Designing a minibinder against a SnoaL-like polyketide cyclase

The surface this binder covers lies near the C-terminus of a SnoaL-like polyketide cyclase from Actinomycetes. There a proline-rich loop leads into a helix bearing a leucine, a tryptophan, a phenylalanine and positively charged arginines.

Target sequence: MSYASPLHSGQQLGQDALTEMARRSVGLMATGARADFDAVYHPDFCNREASAEPPETRGRGPAAAWATARWLRGSYADLRWTVTQVFGRDDLAVVCASMAGQHTGDVVFYDAQGRVDRVFPATGSPFEVDQVHFCRLRDGLVVEHWAVRDDLGQATQLGWFPPSPGYLWRCFRATRRARRNAR

Starting binder: MTKEEYKQKALEKALESYEKRFKELNVDDPKERKKLREEFKEDTKQDLRAFLKYMDEVADKVFN

Computed backbone of the complex, before any changes:
């Protein structure tokens, strides 16, 4: 028991439900179907981490969460989270996990106006980085998400930074093409 | 590798890519082929200028 607490069984069941829902919300990014998102994400759900994601992820509710999952799954094969610890208090759960996958798709980032900002073409590289996810619940559903991520570690493992001269050229071409096509 | 060598290698990759694409503009009609190749050359000048600027920016960050 990672939290050796003498809590009453009612409190323990409440914490178990809170942490289980948070764990499920993270796992759905890898393997959940669209309908599963309705059972986990609140209609008012908002992801604070959506600022560089596709515009569809910046809305509310399960559809926005689903858009993030589709974006990630399009970018990485064998996408998975391995949860190492989950705990919570009141309406907030914290999920410590590693995120892993293989860079088999192009990763597209978007600016504040929802336009293509940068494209990182597939490198084929595997990656695994630690993350901490914060999930606030309301009415038993995840209503808010944010995270602390190892973005530099991920970029390094994926071959984005420092880019090889050839990869620098590939990024330039892919970004320019995507911006032109979106106009 | 030095900053200058990095930039030179990146430029070589760009030029190799443009040369390959230029050779792929090989339609049967000579008049159409010439038109497509001239349009490609003009577009390439614009792309290359943009790439050189981008390349300098990234190289400064890498060799900072």
């Amino acid at each position: 028991m990672s939290y050796a607490s003498p809590l009453h069984s009612g409190q323990q069941l409440g914490q178990d439900a809170l942490t289980e829902m948070a764990r499920r919300s993270v796992g759905l990014m890898a393997t959940g179907a669209r309908a599963d998102f309705d059972a986990v994400y609140h209609p008012d759900f908002c992801n604070r981490e959506a600022s560089a994601e596709p515009p569809e992820t910046r809305g509310r509710g399960p559809a926005a969460a689903w858009a993030t999952a589709r974006w990630l799954r399009g970018s990485y094969a064998d996408l998975r989270w391995t949860v190492t610890q989950v705990f919570g208090r009141d309406d907030l759960a914290v999920v410590c996990a590693s995120m892993a996958g293989q860079h088999t798709g192009d990763v597209v980032f978007y600016d504040a106006q929802g336009r293509v900002d940068r494209v990182f073409p597939a490198t084929g590289s595997p990656f695994e980085v630690d993350q901490v996810h914060f999930c606030r619940l309301r009415d038993g559903l995840v209503v808010e998400h944010w995270a602390v991520r190892d973005d530099l570690g991920q970029a390094t493992q994926l071959g984005w930074f420092p880019p090889s001269p050839g990869y620098l050229w590939r990024c330039f071409r892919a970004t320019r093409r995507a911006r032109r096509n979106a106009r | 590798m030095t900053k200058e060598e990095y930039k030179q290698k990146a430029l070589e990759k760009a030029l190799e890519s443009y040369e390959k694409r230029f050779k792929e503009l090989n339609v049967d009609d000579p008049k159409e082929r010439k038109k497509l190749r001239e349009e490609f050359k003009e577009d390439t000048k614009q792309d290359l200028r943009a790439f050189l600027k981008y390349m300098d920016e990234v190289a400064d960050k890498v060799f900072n």

The binder has 64 residues in two helices, so every residue numbered above 160 here is the target's. Each candidate is made from, and compared with, the working design, meaning the best so far. All structures and effects of edits come from computational prediction, not measurement.

Problem: On the binder's first helix, Lys13 lies against Gly166 and Trp169, and Arg21 sits near Arg173. What happens with isoleucine in place of Lys13 and glutamate in place of Arg21?

Solution: Predicted binding is improved, and both edits enter the working design. Ile13 contacts Pro165 and Trp169, while Arg173 gains a salt bridge with Glu21 and a hydrogen bond with Ser17. Turning repulsion into attraction and covering rings with a nonpolar side chain may both help.

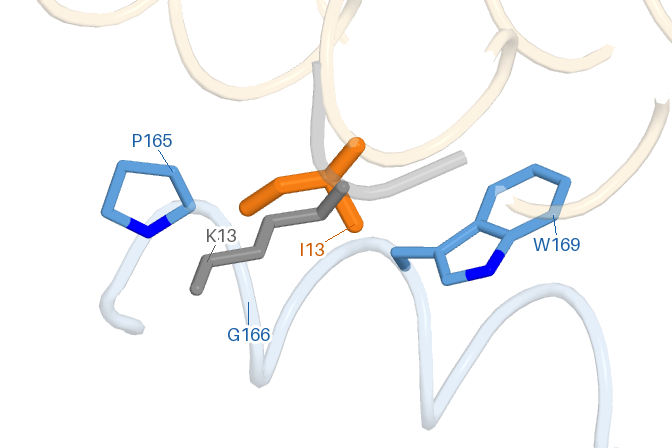
Isoleucine (orange) in place of Lys13 (gray), with target Pro165, Gly166 and Trp169 (blue). Here and below, any dashes link polar atoms that lie close in one sampled model; the text counts only contacts that most of the models share.

Problem: Ser17, Tyr18 and Phe51 all touch Trp169, while Val58 meets Pro163 and Leu168. What follows from proline in place of Ser17, leucine in place of Tyr18, isoleucine in place of Phe51 and alanine in place of Val58?

Solution: The predicted loss is large, and the binder cannot be placed reliably. Proline may disrupt the first helix while the smaller side chains thin the hydrophobic face.

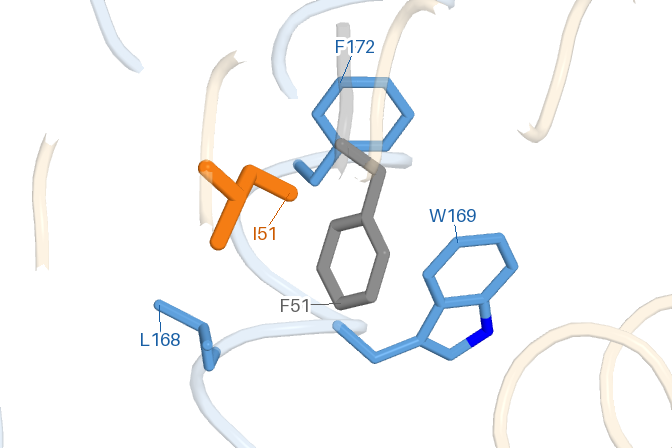
Isoleucine in place of Phe51, overlaid on the earlier pose, with target Leu168, Trp169 and Phe172.

Problem: Ile13 covers Pro165 and Trp169, Glu21 pairs with Arg173, Ala50 meets Phe172, and Lys61 grazes Phe161. What about tryptophan in place of Ile13, glycine in place of Glu21, valine in place of Ala50 and leucine in place of Lys61?

Solution: This candidate ranks worse. Trp13 trades Pro165 for Gly166, Val50 adds Arg176, and neither Gly21 nor Leu61 holds a contact. The missing salt bridge is one plausible cause.

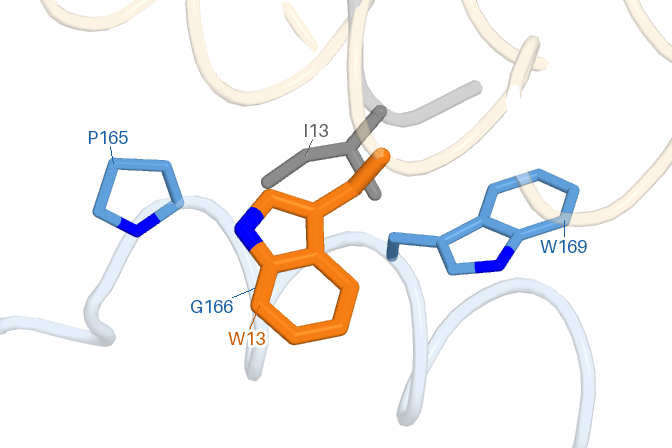
Tryptophan in place of Ile13, with target Pro165, Gly166 and Trp169.

Problem: Lys9 and Ile13 touch Pro165, Glu21 pairs with Arg173, and Tyr54 spans Leu168 and Phe172. How do asparagine in place of Lys9, leucine in place of both Ile13 and Glu21, and alanine in place of Tyr54 fare?

Solution: They rank far worse, with no dependable pose. Giving up a charge pair and hydrophobic cover together probably costs too much.

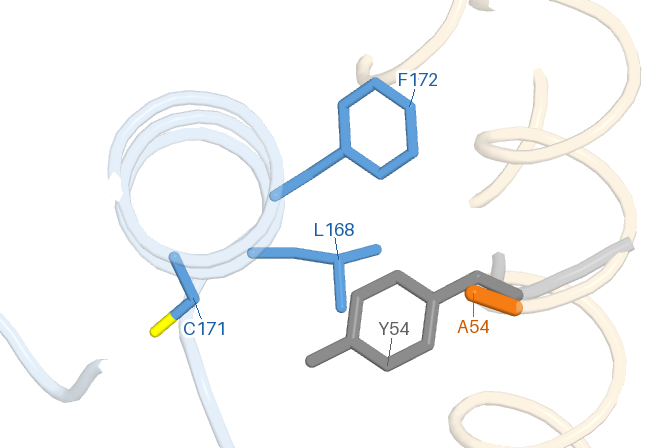
Alanine in place of Tyr54, overlaid on the earlier pose, with target Leu168, Cys171 and Phe172.

Problem: Lys9 touches Pro165, Tyr54 and Met55 meet Leu168, and Val62 meets Pro162. What comes of glutamine in place of Lys9, isoleucine in place of Tyr54, valine in place of Met55 and leucine in place of Val62?

Solution: The result is a predicted gain, and all four edits are carried forward. Gln9 and Ile54 keep their predecessors' partners, Val55 only brushes Leu168, and Leu62 spreads over Phe161, Pro162 and Pro163. Leucine's longer reach along the loop may help, though no edit is isolated.

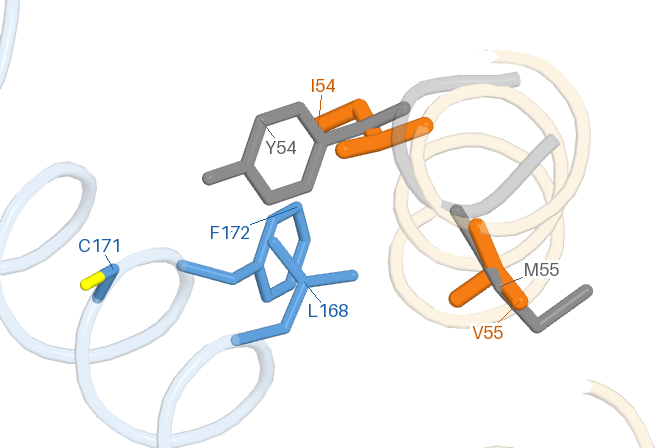
Isoleucine in place of Tyr54 and valine in place of Met55, with target Leu168, Cys171 and Phe172.

Problem: Tyr18 touches Trp169, Asp47 pairs with Arg176, Val55 brushes Leu168, and Leu62 covers the loop. What about tryptophan in place of Tyr18, glutamate in place of Asp47, leucine in place of Val55 and phenylalanine in place of Leu62?

Solution: Predicted binding is essentially unchanged, so the working design stays. Glu47 pairs with both Arg173 and Arg176, and the others keep their partners. The added contacts bring no evident benefit.

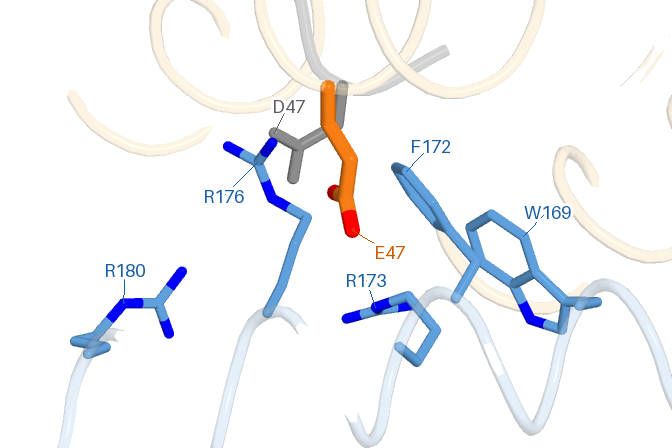
Glutamate in place of Asp47, with target Phe172, Arg173 and Arg176.

Problem: Ala14 rests against Trp169, and Val55 grazes Leu168. What is the effect of tyrosine in place of Ala14 and tryptophan in place of Val55?

Solution: Predicted binding is sharply reduced, and the binder's placement becomes uncertain. Either ring could crowd the closely fitted helices.

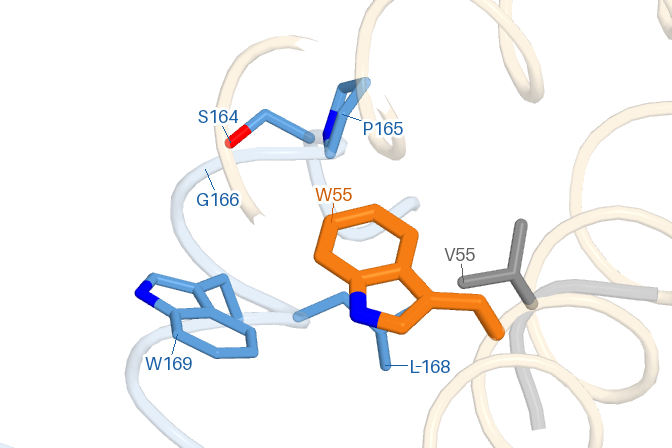
Tryptophan in place of Val55, overlaid on the earlier pose, with target Pro165, Leu168 and Trp169.

Problem: Ala14 meets Trp169, Glu21 pairs with Arg173, and Val55 and Val58 lie by Leu168. How does a candidate fare with phenylalanine in place of both Ala14 and Val58, aspartate in place of Glu21 and tyrosine in place of Val55?

Solution: It ranks far worse and has no trustworthy pose. Crowding again seems likely, and the shorter acid may reach Arg173 less easily.

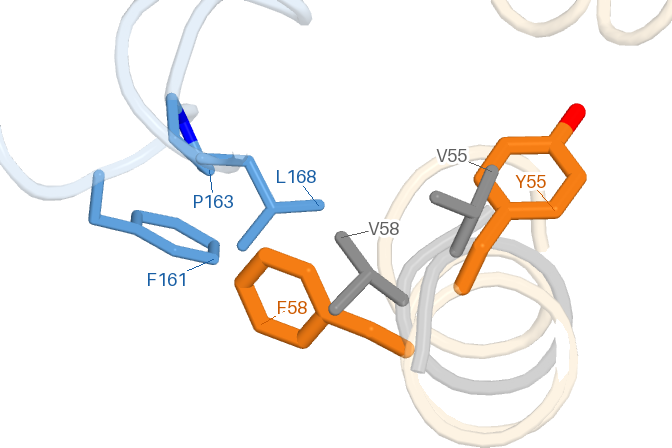
Phenylalanine in place of Val58 and tyrosine in place of Val55, with target Phe161, Pro163 and Leu168.

Problem: Ile13 and Ala14 touch Trp169, and Asp47 and Ala50 touch Phe172. What happens with asparagine in place of Ile13, leucine in place of Ala14, glutamine in place of Asp47 and tyrosine in place of Ala50?

Solution: The edits are predicted to weaken binding greatly, and no clear arrangement emerges. Possible causes include bulk where alanines sat, polarity beside Trp169 and loss of the charge facing Arg176.

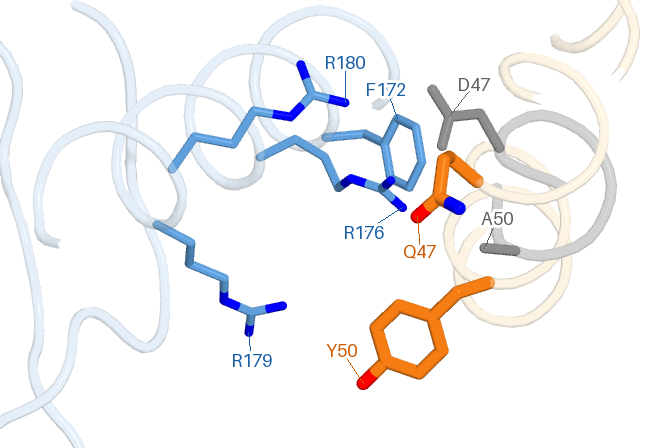
Glutamine in place of Asp47 and tyrosine in place of Ala50, overlaid on the earlier pose, with target Phe172, Arg176, Arg179 and Arg180.

Problem: Phe51 contacts Leu168, Trp169 and Phe172, while Leu62 covers the loop. What do valine in place of Phe51 and proline in place of Leu62 do?

Solution: They bring a large predicted loss. Val51 misses Trp169, Pro62 leaves the loop, and Tyr18 and Val58 also lose their contacts. Packing seems to loosen in both regions.

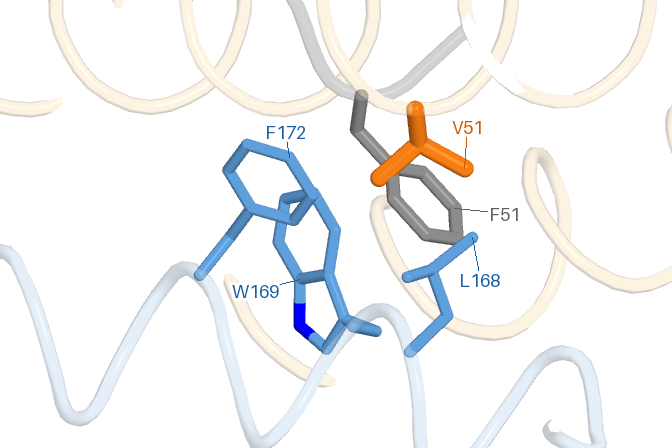
Valine in place of Phe51, with the old binder overlaid on the new pose, beside target Leu168, Trp169 and Phe172.

Problem: Gln9 touches Pro165, and Asp47 meets Phe172 and pairs with Arg176. What about methionine in place of Gln9 and phenylalanine in place of Asp47?

Solution: The pair is predicted to be very damaging. Met9 keeps Pro165, and Phe47 touches Trp169, Phe172, Arg173 and Arg176. Broader contact probably cannot make up for the lost salt bridge, although methionine may contribute to the drop.

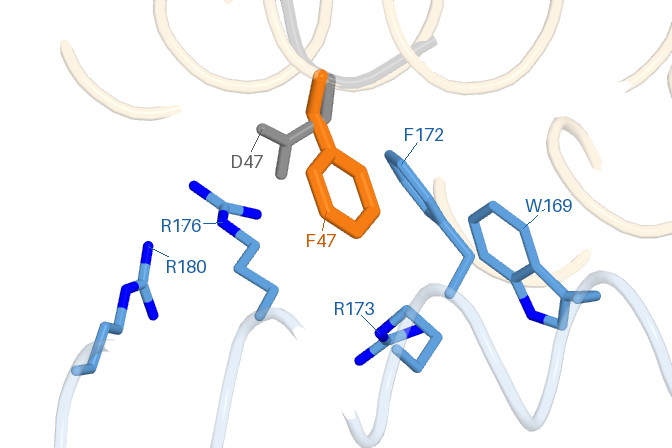
Phenylalanine in place of Asp47, with target Trp169, Phe172, Arg173 and Arg176.

Problem: Ile54 spans Leu168 and Phe172, and Val58 touches Leu168. What follows from phenylalanine in place of both Ile54 and Val58?

Solution: This candidate ranks far worse. Phe58 reaches Pro163, but Phe54 and Asp47 lose Phe172, and Leu62 loses Pro162. The two rings may unseat the second helix.

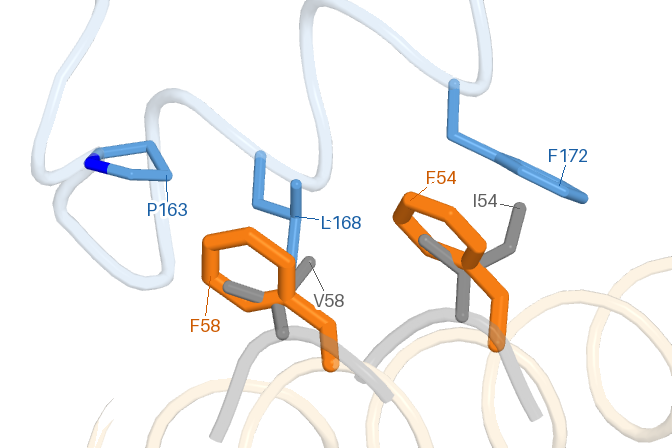
Phenylalanine in place of Ile54 and Val58, with target Pro163, Leu168 and Phe172.

Problem: Ile13 covers Pro165 and Trp169, and Val58 meets Leu168. How do leucine in place of Ile13 and proline in place of Val58 fare?

Solution: Predicted binding is greatly reduced, leaving the pose unresolved. Proline is the likelier cause, since it cannot donate the backbone hydrogen bond a helix needs.

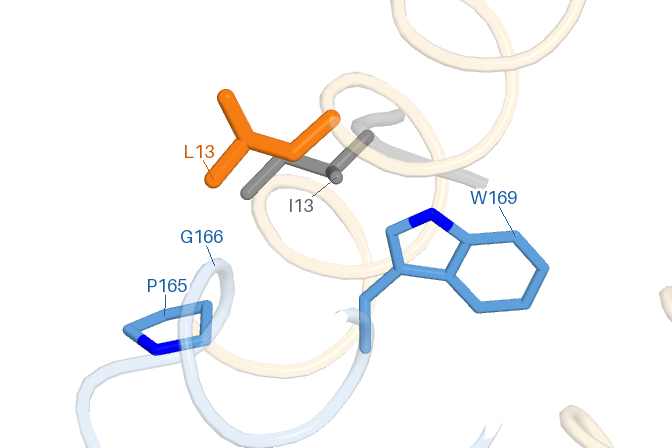
Leucine in place of Ile13, with target Pro165, Gly166 and Trp169.

Problem: Tyr18 and Phe51 meet Trp169 from different helices. What happens with leucine in place of Tyr18 and valine in place of Phe51?

Solution: A large predicted loss follows. Both still touch Trp169, but Val51 misses Leu168, and Ser17 loses its hydrogen bond to Arg173. Valine may be too small to fill the ring's space.

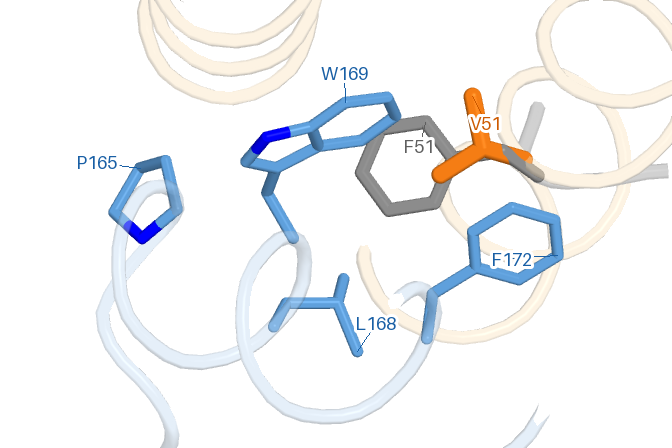
Valine in place of Phe51, with target Leu168, Trp169 and Phe172.

Problem: Ser17 bonds to Arg173, Tyr18 touches Trp169, and Lys34 and Arg37 make no lasting target contact. What about aspartate in place of Ser17, leucine in place of Tyr18, glutamate in place of Lys34 and leucine in place of Arg37?

Solution: The edits are predicted to be tolerated, but are not kept. Asp17 hydrogen-bonds to Trp169 and pairs with Arg173, and Leu18 retains Trp169. Leucine's apparent adequacy here points to Val51 as the previous candidate's main trouble.

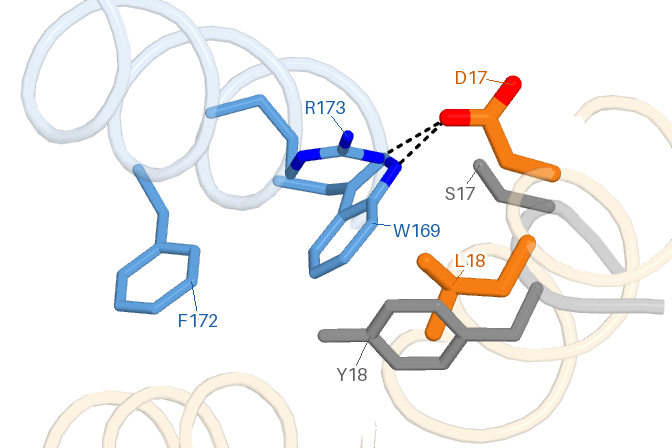
Aspartate in place of Ser17 and leucine in place of Tyr18, with target Trp169, Phe172 and Arg173.

Problem: Ala10 grazes Pro165, Ala14 meets Trp169, Glu21 pairs with Arg173, and Ile54 spans Leu168 and Phe172. What comes of glycine in place of both Ala10 and Ala14, valine in place of Glu21 and leucine in place of Ile54?

Solution: The candidate ranks far worse. Leu54 keeps both partners, but Gly14, Tyr18 and Val21 fall out of contact. Flexible glycines may destabilize the first helix, compounding the lost salt bridge.

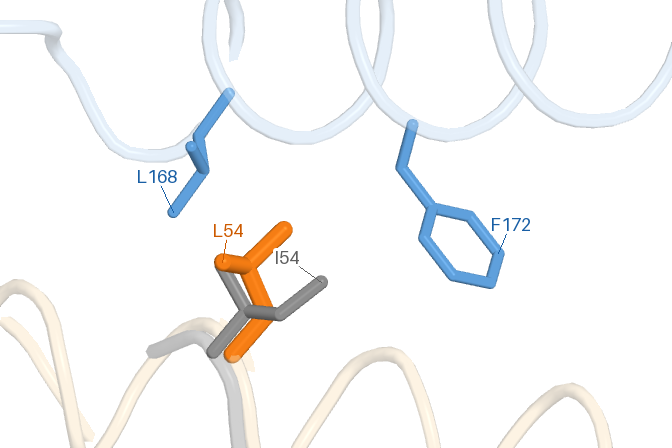
Leucine in place of Ile54, with target Leu168 and Phe172.

Problem: Tyr6 hydrogen-bonds to the backbone of Pro163, and Leu62 covers the same loop. What does phenylalanine in place of both Tyr6 and Leu62 do?

Solution: Predicted binding is about the same, and neither edit is adopted. Phe6 lacks the hydrogen bond but touches Pro165 and Leu168, while Phe62 keeps the loop contacts. The bond appears dispensable, or new packing offsets it.

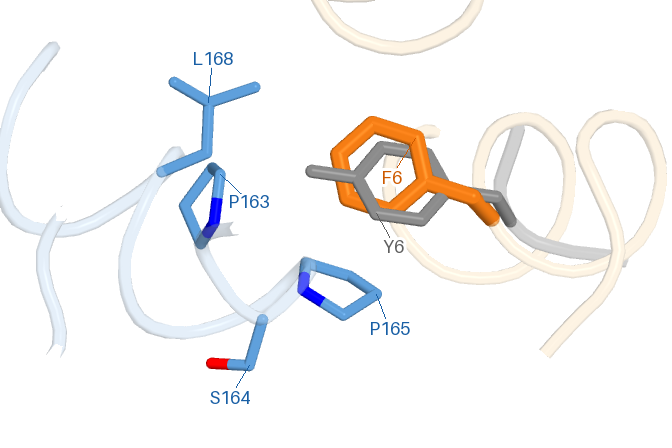
Phenylalanine in place of Tyr6, with target Pro163, Ser164, Pro165 and Leu168.

Problem: Tyr18 touches Trp169, Val55 brushes Leu168, and Asp29 and Glu32 lack stable target contacts. What about leucine in place of Tyr18, asparagine in place of both Asp29 and Glu32, and alanine in place of Val55?

Solution: It ranks about level, so the working design stands. Leu18 keeps Trp169 and Ala55 still grazes Leu168, though Ser17 loses its bond to Arg173. Neither a ring at 18 nor bulk at 55 seems necessary.

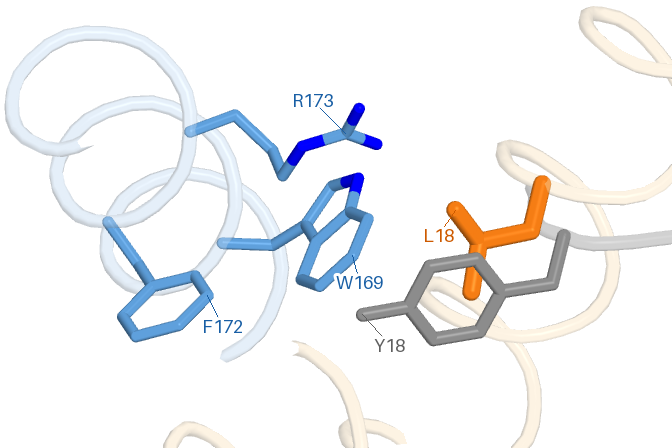
Leucine in place of Tyr18, with target Trp169, Phe172 and Arg173.

The best design overall is the fifth candidate, which differs from the start by Gln9, Ile13, Glu21, Ile54, Val55 and Leu62. It ranks far better than the starting binder, and its interface is predicted with confidence.

Final binder: MTKEEYKQQALEIALESYEKEFKELNVDDPKERKKLREEFKEDTKQDLRAFLKIVDEVADKLFN

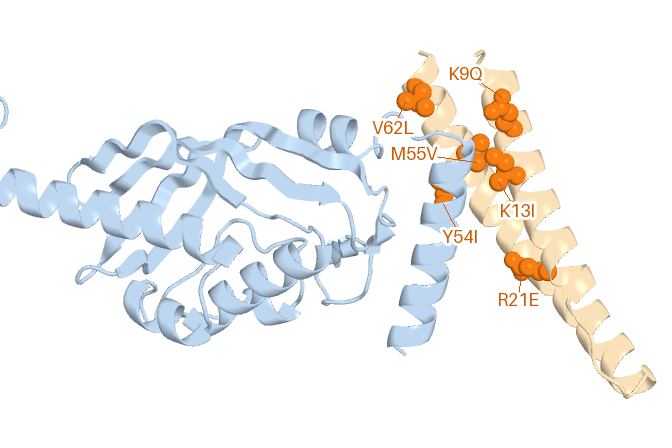
The final complex, with the target pale blue, the binder pale orange and side chains that differ from the start as orange spheres.

The predictions favor a fitted hydrophobic face with acids along one edge, although grouped edits make each position's role an inference. At the binder's center they favor a large ring at 51, meeting the target's Leu168, Trp169 and Phe172, supported by branched Ile13, Ile54 and Val58 and a small alanine at 14. Glutamate at 21 and either acid at 47 suit the target's Arg173 and Arg176. The target's loop is served by leucine or phenylalanine at 62 and an aromatic ring at 6, while binder position 18 accepts several sizable hydrophobic side chains.

The predictions disfavor shrinking Phe51, removing either acid, putting bulky residues at 14 or new rings at 55 and 58, and introducing proline or glycine into the contacting helices.